Engineer: The target is an anti-sigma factor antagonist from bacteria, possibly a single domain of it. Proteins of this family bind anti-sigma factors, which frees sigma factors to switch on genes. The binder is an antibody Fv, with a heavy chain (HC) and a light chain (LC).

Target sequence: MEIQQREQEGVLVFELSGKIIGGPDASKINDKLHEFSESGHLHVVADLSKVNWMNSSGLGIIISALTTVRNAGGELKIAAATEKIKNLLTITKLTNVIKLYDTVEEAIADF

Starting binder sequence: VH: QVQLVQSGAEVVKPGASVKVSCKASGYTFTNSEIHWVRQAPGQGLEWIGSIIVQLIGANYAQKFQGRATLTVDTSISTAYMELSRLRSDDTAVYYCTRERLLGTYAMDVWGKGTTVTVSS VL: DIVMTQTPLSLSVTPGQPASISCKSSQSLLNFNGDTLLSWYLQKPGQSPQSLIYKVSNRFSGVPDRFSGSGSGTDFTLKISRVEAEDVGVYYCGQNFQYPVTFGSGTKVEIK

In silico complex, binder last:
């Protein structure tokens, strides 16, 4: 999995690419979230437009990120997930607790 | 006809383990989440955990974390619940029940239950 | 964990009279698709539970129309318009909104 990040309108955007399957990916995301929570960035968008697969370990990464962000008083949103990825997030009940958006811009605007 | 058929009653000693089976029929097994719910004598319903069949991903109530293990065998459309280090207060009827994926967000079919008695 | 509080704990009803059961959740069960993920179950004496209602007000197939559900936010009601002898048992509300799945403590309905 590749991770690119940017700040856009005061929101930390993680652009994720490929397969989210656990392992070192969890450490990378958590380290960056802790780094930005110390600098006062509490609003996060996960851009899933280039994600083609997740397994149960990868879903755990999303849950861990949500927990980290909310413990810092922030919020995590998901943008641009494919229909396949939306279905995975739905059957694990994540879509009940994380709001999904069609685009990153829509997610940022709704903060 | 959608059915969940559970294995028969078990009498076990404290400290042992029990494994209850739940065979599904009449629908696509991988299109479901199988929940396990127990009921001690005279008590209400207690959720143990669930497994999303197509992900083989299990969730547990904190009380059962580390003691309960949920598995599936998709070749025979069967879910299993194993509970270890049994105590007398684990005596209960254990139900499997189905939640369809992308559906009602509710249990819609229940097994008949498996009585597990823990006695010394 | 979402706590589900049912009242009353028991209800004694004359046949043909209405019954009403309350369920209150400790937080909203409304998801971002606009669905409220509250369900009702009946356990008749000596039987496994059976599913009555999902998403607050939708009856499962084969459930008589004398059963109706209503509510919003955190406050929910199951009504039986005319209680029949076959309706005796313990009624549970439940939520599949988030893990862990939780149930109310139950309401026992008896015929007087």
């Amino acid at each position: 999995m590749e991770i690119q990040q940017r700040e856009q309108e005061g929101v930390l955007v993680f652009e994720l690419s490929g397969k989210i399957i656990g392992g070192p990916d969890a450490s990378k995301i958590n380290d960056k979230l802790h780094e930005f929570s110390e600098s006062g960035h509490l609003h996060v968008v996960a851009d899933l437009s280039k994600v083609n697969w997740m397994n149960s370990s990868g879903l755990g990464i999303i849950i861990s990120a949500l927990t980290t962000v909310r413990n810092a008083g922030g919020e995590l949103k998901i943008a641009a997930a494919t229909e396949k990825i939306k279905n995975l997030l739905t059957i694990t009940k994540l879509t009940n607790v994380i709001k999904l958006y069609d685009t990153v811009e829509e997610a940022i605007a709704d903060f | 006809q959608v059915q969940l058929v559970q294995s028969g009653a078990e009498v076990v000693k404290p400290g042992a383990s029990v494994k209850v089976s739940c065979k599904a029929s009449g629908y696509t097994f991988t299109n479901s989440e199988i929940h396990w719910v127990r009921q001690a004598p005279g008590q209400g319903l207690e959720w143990i955990g669930s497994i999303i069949v197509q992900l083989i991903g299990a969730n547990y109530a904190q009380k059962f974390q580390g003691r309960a293990t949920l598995t599936v065998d998709t070749s025979i459309s069967t879910a299993y619940m194993e509970l270890s280090r049994l105590r007398s207060d684990d005596t209960a009827v254990y139900y499997c029940t189905r939640e369809r994926l992308l559906g009602t967000y509710a249990m819609d079919v229940w097994g008949k239950g498996t009585t597990v008695t823990v006695s010394s | 964990d979402i706590v589900m509080t049912q009242t009353p704990l028991s209800l004694s009803v004359t046949p043909g009279q209405p019954a009403s059961i309350s369920c209150k959740s400790s937080q909203s069960l409304l998801n971002f698709n606009g669905d409220t993920l509250l369900s009702w179950y009946l356990q008749k004496p000596g039987q496994s539970p059976q599913s009555l209602i999902y998403k607050v007000s939708n009856r499962f197939s084969g459930v008589p129309d004398r059963f109706s559900g209503s509510g919003s936010g955190t406050d929910f009601t199951l009504k039986i318009s005319r209680v029949e002898a076959e309706d005796v048992g313990v009624y549970y509300c439940g939520q599949n909104f988030q893990y862990p799945v939780t149930f109310g403590s139950g309401t026992k309905v008896e015929i007087k």

What does the site look like?

Analyst: Residues marked HC or LC are the binder's, numbered straight along each chain; the rest are the target's. The site joins helix residues, such as Ser56, Leu88, Ile91 and Asn96, to loop residues, such as Trp53, Lys93 and Lys99. It is a greasy patch around Ile91, with a positive charge at Lys93 and a polar, partly hydrophobic edge at Asn96 and Val97.

In the starting design, HC Glu33 and HC Glu99 form salt bridges with Lys93. HC Ile52, Leu55, Leu101 and Leu102 cover Ile91, while LC Asn31, Phe32 and Phe97 hold the Asn96 edge. Structures and binding effects here are all computed; they may be plausible, but nothing has been measured.

Engineer: The first round takes the starting design as the parent and combines HC Ile52Ala/Glu99Asp/Tyr105His. What is at stake?

Analyst: HC Ile52 lies against Ile91 and Thr92, HC Glu99 pairs with Lys93, and HC Tyr105 makes only slight contact around Lys93 and Asn96. The triple mutant is expected to be a much weaker binder, so the parent stays. Its pose is too uncertain to read new contacts from. Alanine offers less greasy surface than isoleucine, and aspartate is shorter than glutamate, so either change could plausibly hurt, but the round cannot separate them.

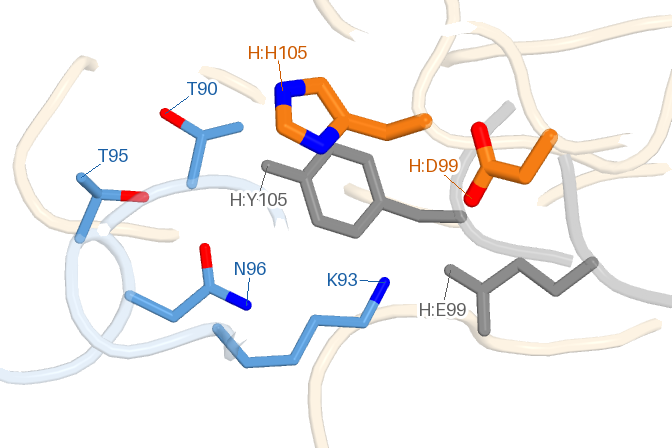
Close-up of HC Glu99Asp and Tyr105His, old side chains in gray and new ones in orange, with target residues Thr90, Lys93, Thr95 and Asn96 in blue. Here and below, any dashes link polar atoms that lie close in one sampled model; the discussion ignores those that don't recur across predictions.

Engineer: Next is one light-chain mutation on the same parent: LC Phe97Met.

Analyst: LC Phe97 rests on Asn96 and also hydrogen-bonds to it through its own backbone. Methionine ranks worse here, and the parent is kept. Yet the listed contacts are unchanged: the backbone bond and the contact with Asn96 both remain. The loss of an aromatic ring may matter, but the contacts alone don't explain the drop.

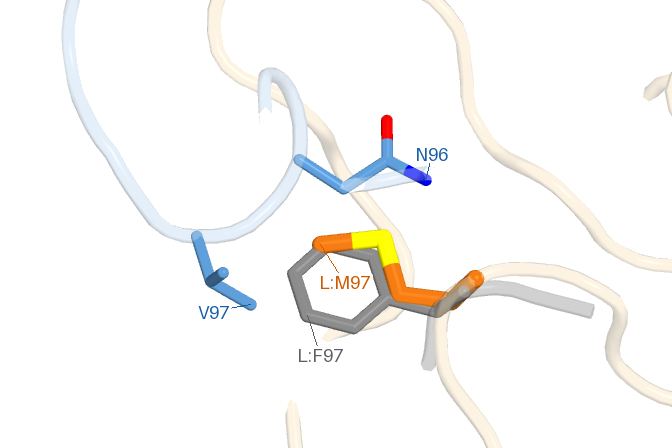
Close-up of LC Phe97Met beside target residues Asn96 and Val97.

Engineer: What about HC Leu101Tyr, again alone?

Analyst: HC Leu101 sits against Ile91 in the greasy centre of the site. With tyrosine there, predicted affinity is far lower, and the parent stands. The model no longer places the interface reliably. A likely reason is that tyrosine is bulkier and carries a polar hydroxyl, which suits this spot less well than compact leucine.

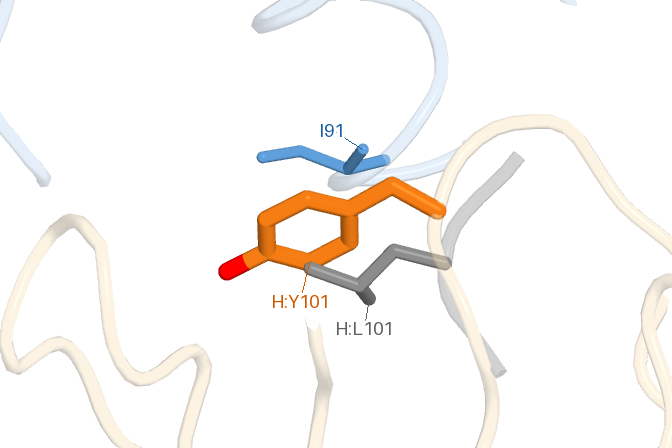
Close-up of HC Leu101Tyr beside target residue Ile91.

Engineer: The following round tries HC Leu102Phe/Tyr105Ser with LC Tyr99Phe.

Analyst: HC Leu102 touches Asn87, Thr90 and Ile91; HC Tyr105 contributes little; LC Tyr99 lies along Lys93. This combination is expected to reduce affinity sharply, so it is not carried forward. No trustworthy contacts emerge for the new side chains. Phenylalanine is larger than leucine and may crowd the patch, but three mutations moved together and none can be singled out.

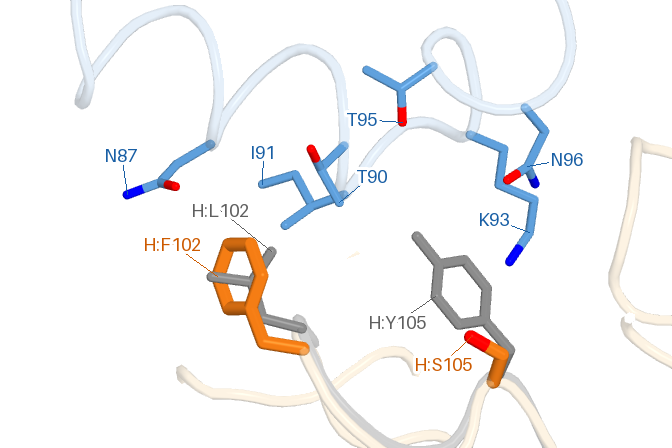
Close-up of HC Leu102Phe and Tyr105Ser, with target residues Asn87, Thr90, Ile91, Lys93, Thr95 and Asn96.

Engineer: Still on the starting design, HC Gln54Leu/Glu99Tyr goes in with LC Phe97Glu.

Analyst: HC Gln54 leans on Ile91, HC Glu99 bridges to Lys93, and LC Phe97 covers Asn96. Predicted binding is much weaker, and the parent is unchanged. The pose is again too doubtful to interpret. Replacing HC Glu99 with tyrosine removes a negative charge that faced Lys93, a plausible cost, though the other two changes may share the blame.

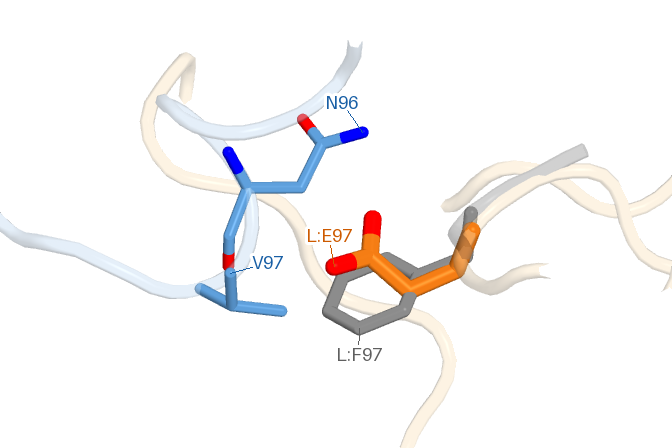
Close-up of LC Phe97Glu, laid onto the earlier design's pose, with target residues Asn96 and Val97.

Engineer: Now LC Phe97Met returns, this time with HC Leu55Glu and LC Asn33Lys.

Analyst: HC Leu55 rests on Ile91, LC Asn33 has no steady contact with the target, and LC Phe97 holds Asn96 as before. This triple mutant ranks better than the parent and replaces it. HC Glu55 only grazes Trp53, LC Lys33 still touches nothing steadily, and LC Met97 keeps both links to Asn96. The visible gain is next door: HC Ile56 now lies against Leu88 and Ile91, and its backbone hydrogen-bonds with that of Ser56. Those new contacts may account for the improvement, but which mutation brings them is unresolved. Methionine did worse alone, so it earns no separate credit.

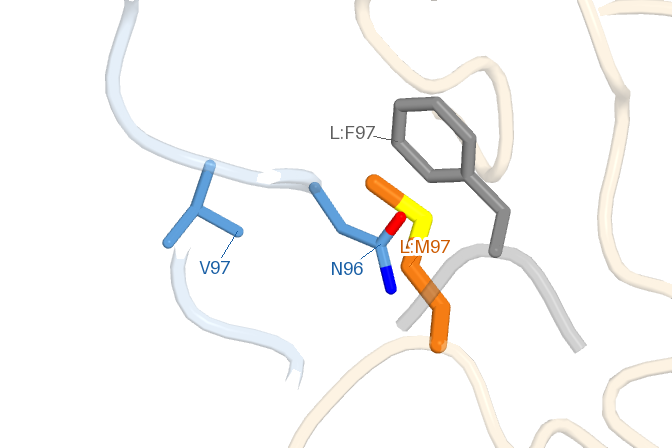
Close-up of LC Phe97Met, from the round with HC Leu55Glu and LC Asn33Lys, beside target residues Asn96 and Val97.

Engineer: On this new parent, the round is HC Ile56Val/Thr104Gly plus LC Phe32Asn.

Analyst: HC Ile56 touches Asn55, Leu88 and Ile91 besides its backbone bond with Ser56. HC Thr104 has no steady contact. LC Phe32 spreads over Asn96, Val97, Ile98 and Lys99. The combination is expected to be a weaker binder, and the parent remains. HC Val56 keeps its backbone bonding to Ser56 but loses the side-chain contacts; LC Asn32 swaps its broad contact for hydrogen bonds to the backbone of Thr95 and Ile98; and LC Gln98 lets go of Val97. Lost nonpolar contact probably outweighs the new polar bonds, though the shares are unknown.

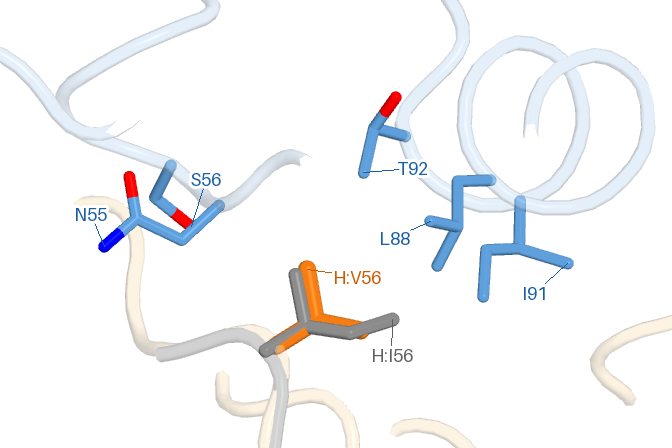
Close-up of HC Ile56Val with target residues Asn55, Ser56, Leu88, Ile91 and Thr92.

Engineer: Next, HC Leu101Gly with LC Phe32Tyr/Tyr99Asn.

Analyst: HC Leu101 covers Ile91, LC Phe32 spans Asn96 to Lys99, and LC Tyr99 touches Leu59 and Lys93. The set ranks far worse, leaving the parent in place. The interface can't be placed with confidence. Glycine has no side chain to cover Ile91, which is one likely cost among three changes.

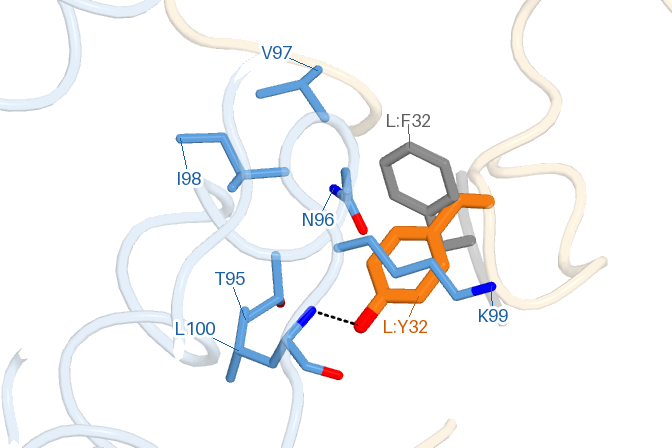
Close-up of LC Phe32Tyr with target residues Thr95, Asn96, Val97, Ile98, Lys99 and Leu100.

Engineer: And HC Gly103Leu with LC Lys33Gln/Met97Phe, which puts phenylalanine back at 97?

Analyst: HC Gly103 and LC Lys33 make no steady contact; LC Met97 holds Asn96 by backbone and side chain. Predicted affinity is lower, so the parent holds. HC Leu103 still finds no steady partner, and LC Gln33 only brushes Thr95 and Asn96. LC Phe97 keeps the Asn96 links and even adds contact with Val97. The contacts therefore don't explain the loss, and the round doesn't show which change causes it.

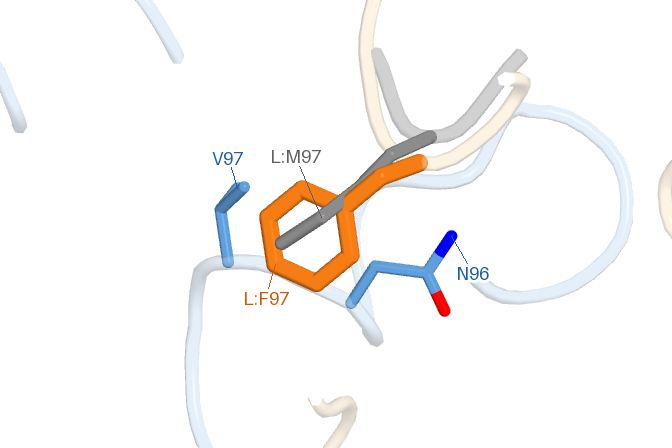
Close-up of LC Met97Phe beside target residues Asn96 and Val97.

Engineer: LC Phe32Asn now comes alone.

Analyst: The ring of LC Phe32 lies across Asn96, Val97, Ile98 and Lys99. On its own, the mutation makes predicted binding weaker, and the parent is retained. Asparagine forms a hydrogen bond to the backbone of Thr95 but gives up the ring's broad contact. The likely lesson is that one polar bond doesn't repay that lost surface.

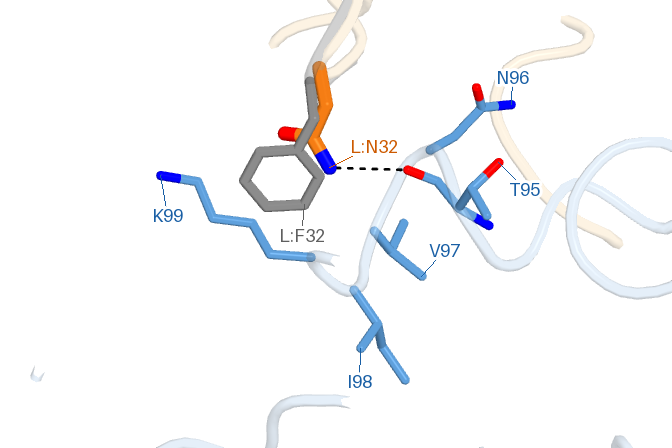
Close-up of LC Phe32Asn with target residues Thr95, Asn96, Val97, Ile98 and Lys99.

Engineer: Then LC Phe32Asp, with Lys99 close by?

Analyst: It starts from the same aromatic contact. Aspartate is expected to reduce affinity severely, and the parent stays. It has only faint contact with Thr95 and Lys99. LC Asn96 picks up a hydrogen bond and contact with Lys93, which evidently isn't enough. Probably a small, charged side chain can't replace the ring's nonpolar surface, even near a lysine.

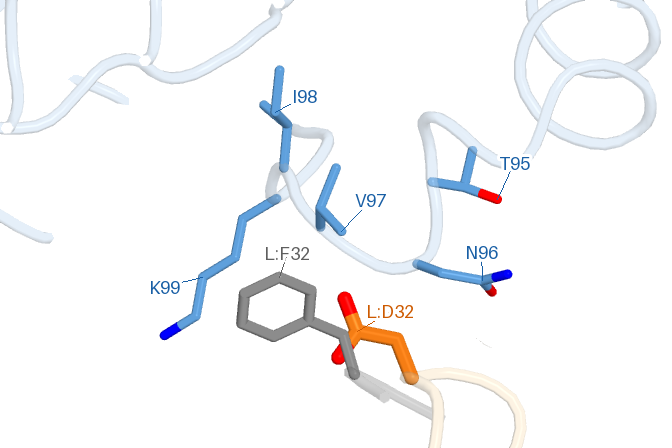
Close-up of LC Phe32Asp with target residues Thr95, Asn96, Val97, Ile98 and Lys99.

Engineer: Back to the heavy chain, with HC Val53Asp alone.

Analyst: HC Val53 has no steady contact with the target. The aspartate version is expected to enhance affinity, and it becomes the new parent. HC Asp53 doesn't touch the target steadily either. Around it, HC Glu55 and HC Ile56 now lie against Trp53, and the backbone of LC Asn96 hydrogen-bonds to Lys93, while HC Ile52 loses Thr92 and HC Ile56 loses Ile91. Any benefit is thus probably indirect, and the contacts don't show how it arises.

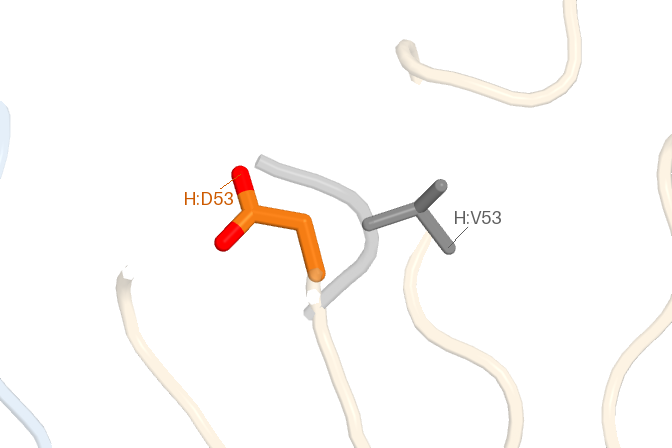
Close-up of HC Val53Asp, with no target residue near enough to be drawn.

Engineer: HC Ile56Val returns, alone, on that parent.

Analyst: HC Ile56 now touches Trp53 and Leu88 and has backbone hydrogen bonds to Ser56. Predicted affinity is about the same, so the mutation isn't adopted. Valine keeps Trp53 and the Ser56 bonds but loses Leu88. It is slightly smaller yet equally nonpolar, which probably explains why so little changes.

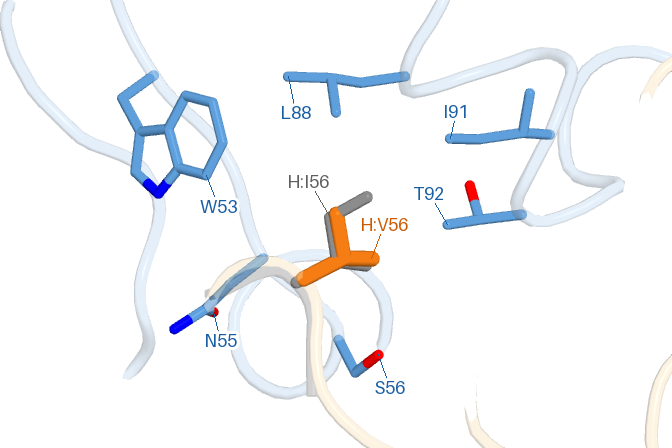
Close-up of HC Ile56Val with target residues Trp53, Asn55, Ser56, Leu88, Ile91 and Thr92.

Engineer: Now HC Gly57Ala/Asn59Leu with LC Leu37Val.

Analyst: All three old residues make only light contact: HC Gly57 with Ser56, HC Asn59 with Ser56 and Leu59, LC Leu37 with Asn96. The trio ranks far worse, and the parent is kept. HC Ala57 sits against Ser56 and HC Tyr105 gains Lys93, but HC Leu59 and LC Val37 have no steady contact. HC Ile56 loses Trp53 and its Ser56 hydrogen bonds, a likely part of the damage, though no single mutation can be blamed.

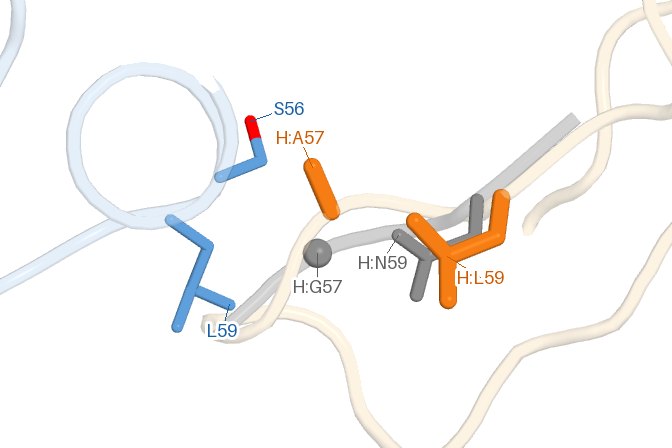
Close-up of HC Gly57Ala and Asn59Leu with target residues Ser56 and Leu59.

Engineer: So which design finishes best?

Analyst: The parent carrying HC Val53Asp/Leu55Glu and LC Asn33Lys/Phe97Met. It ranks far better than the starting design, with moderate confidence in its predicted interface.

Final binder sequence: VH: QVQLVQSGAEVVKPGASVKVSCKASGYTFTNSEIHWVRQAPGQGLEWIGSIIDQEIGANYAQKFQGRATLTVDTSISTAYMELSRLRSDDTAVYYCTRERLLGTYAMDVWGKGTTVTVSS VL: DIVMTQTPLSLSVTPGQPASISCKSSQSLLNFKGDTLLSWYLQKPGQSPQSLIYKVSNRFSGVPDRFSGSGSGTDFTLKISRVEAEDVGVYYCGQNMQYPVTFGSGTKVEIK

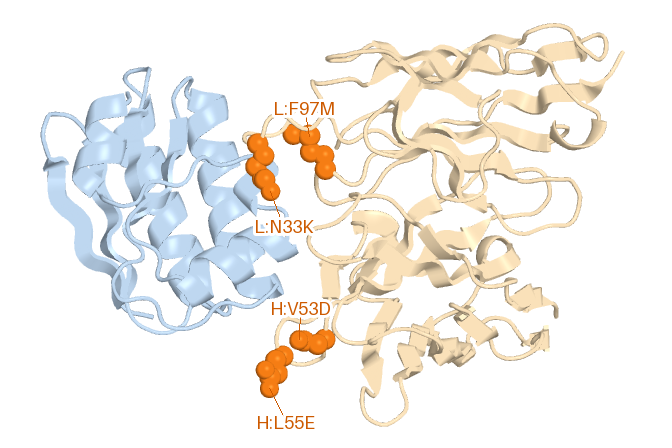
The whole final complex, target in pale blue and binder in pale orange, with side chains that differ from the start as orange spheres.

Engineer: What, then, does this target want from a binder?

Analyst: The predictions favor nonpolar side chains over Ile91. HC Leu101 is the clearest case: tyrosine alone is far worse there, and glycine fails within a group. HC Ile52 and HC Leu102 appear to serve the same patch, but their replacements were only tried in company.

Lys93 calls for negative charge, supplied by HC Glu33 and HC Glu99. That rests on the modelled salt bridges: HC Glu33 is never varied, and HC Glu99 changes only alongside others.

At the Asn96 to Lys99 edge, LC 32 favors phenylalanine. Asparagine and aspartate each lose alone, so small polar or charged replacements are best avoided; tyrosine fails only in a mixed round. LC 97 depends on context: methionine loses alone but belongs to the best design, and both it and phenylalanine keep the Asn96 contacts.

Near Trp53 and Ser56, HC 56 accepts isoleucine or valine in the final setting, with backbone bonding to Ser56 worth protecting. Aspartate at HC 53 helps by prediction without touching the target, while glutamate at HC 55 is supported only as part of a group. Changing HC Gly57, HC Asn59 and LC Leu37 together is best avoided, even though each makes only light contact.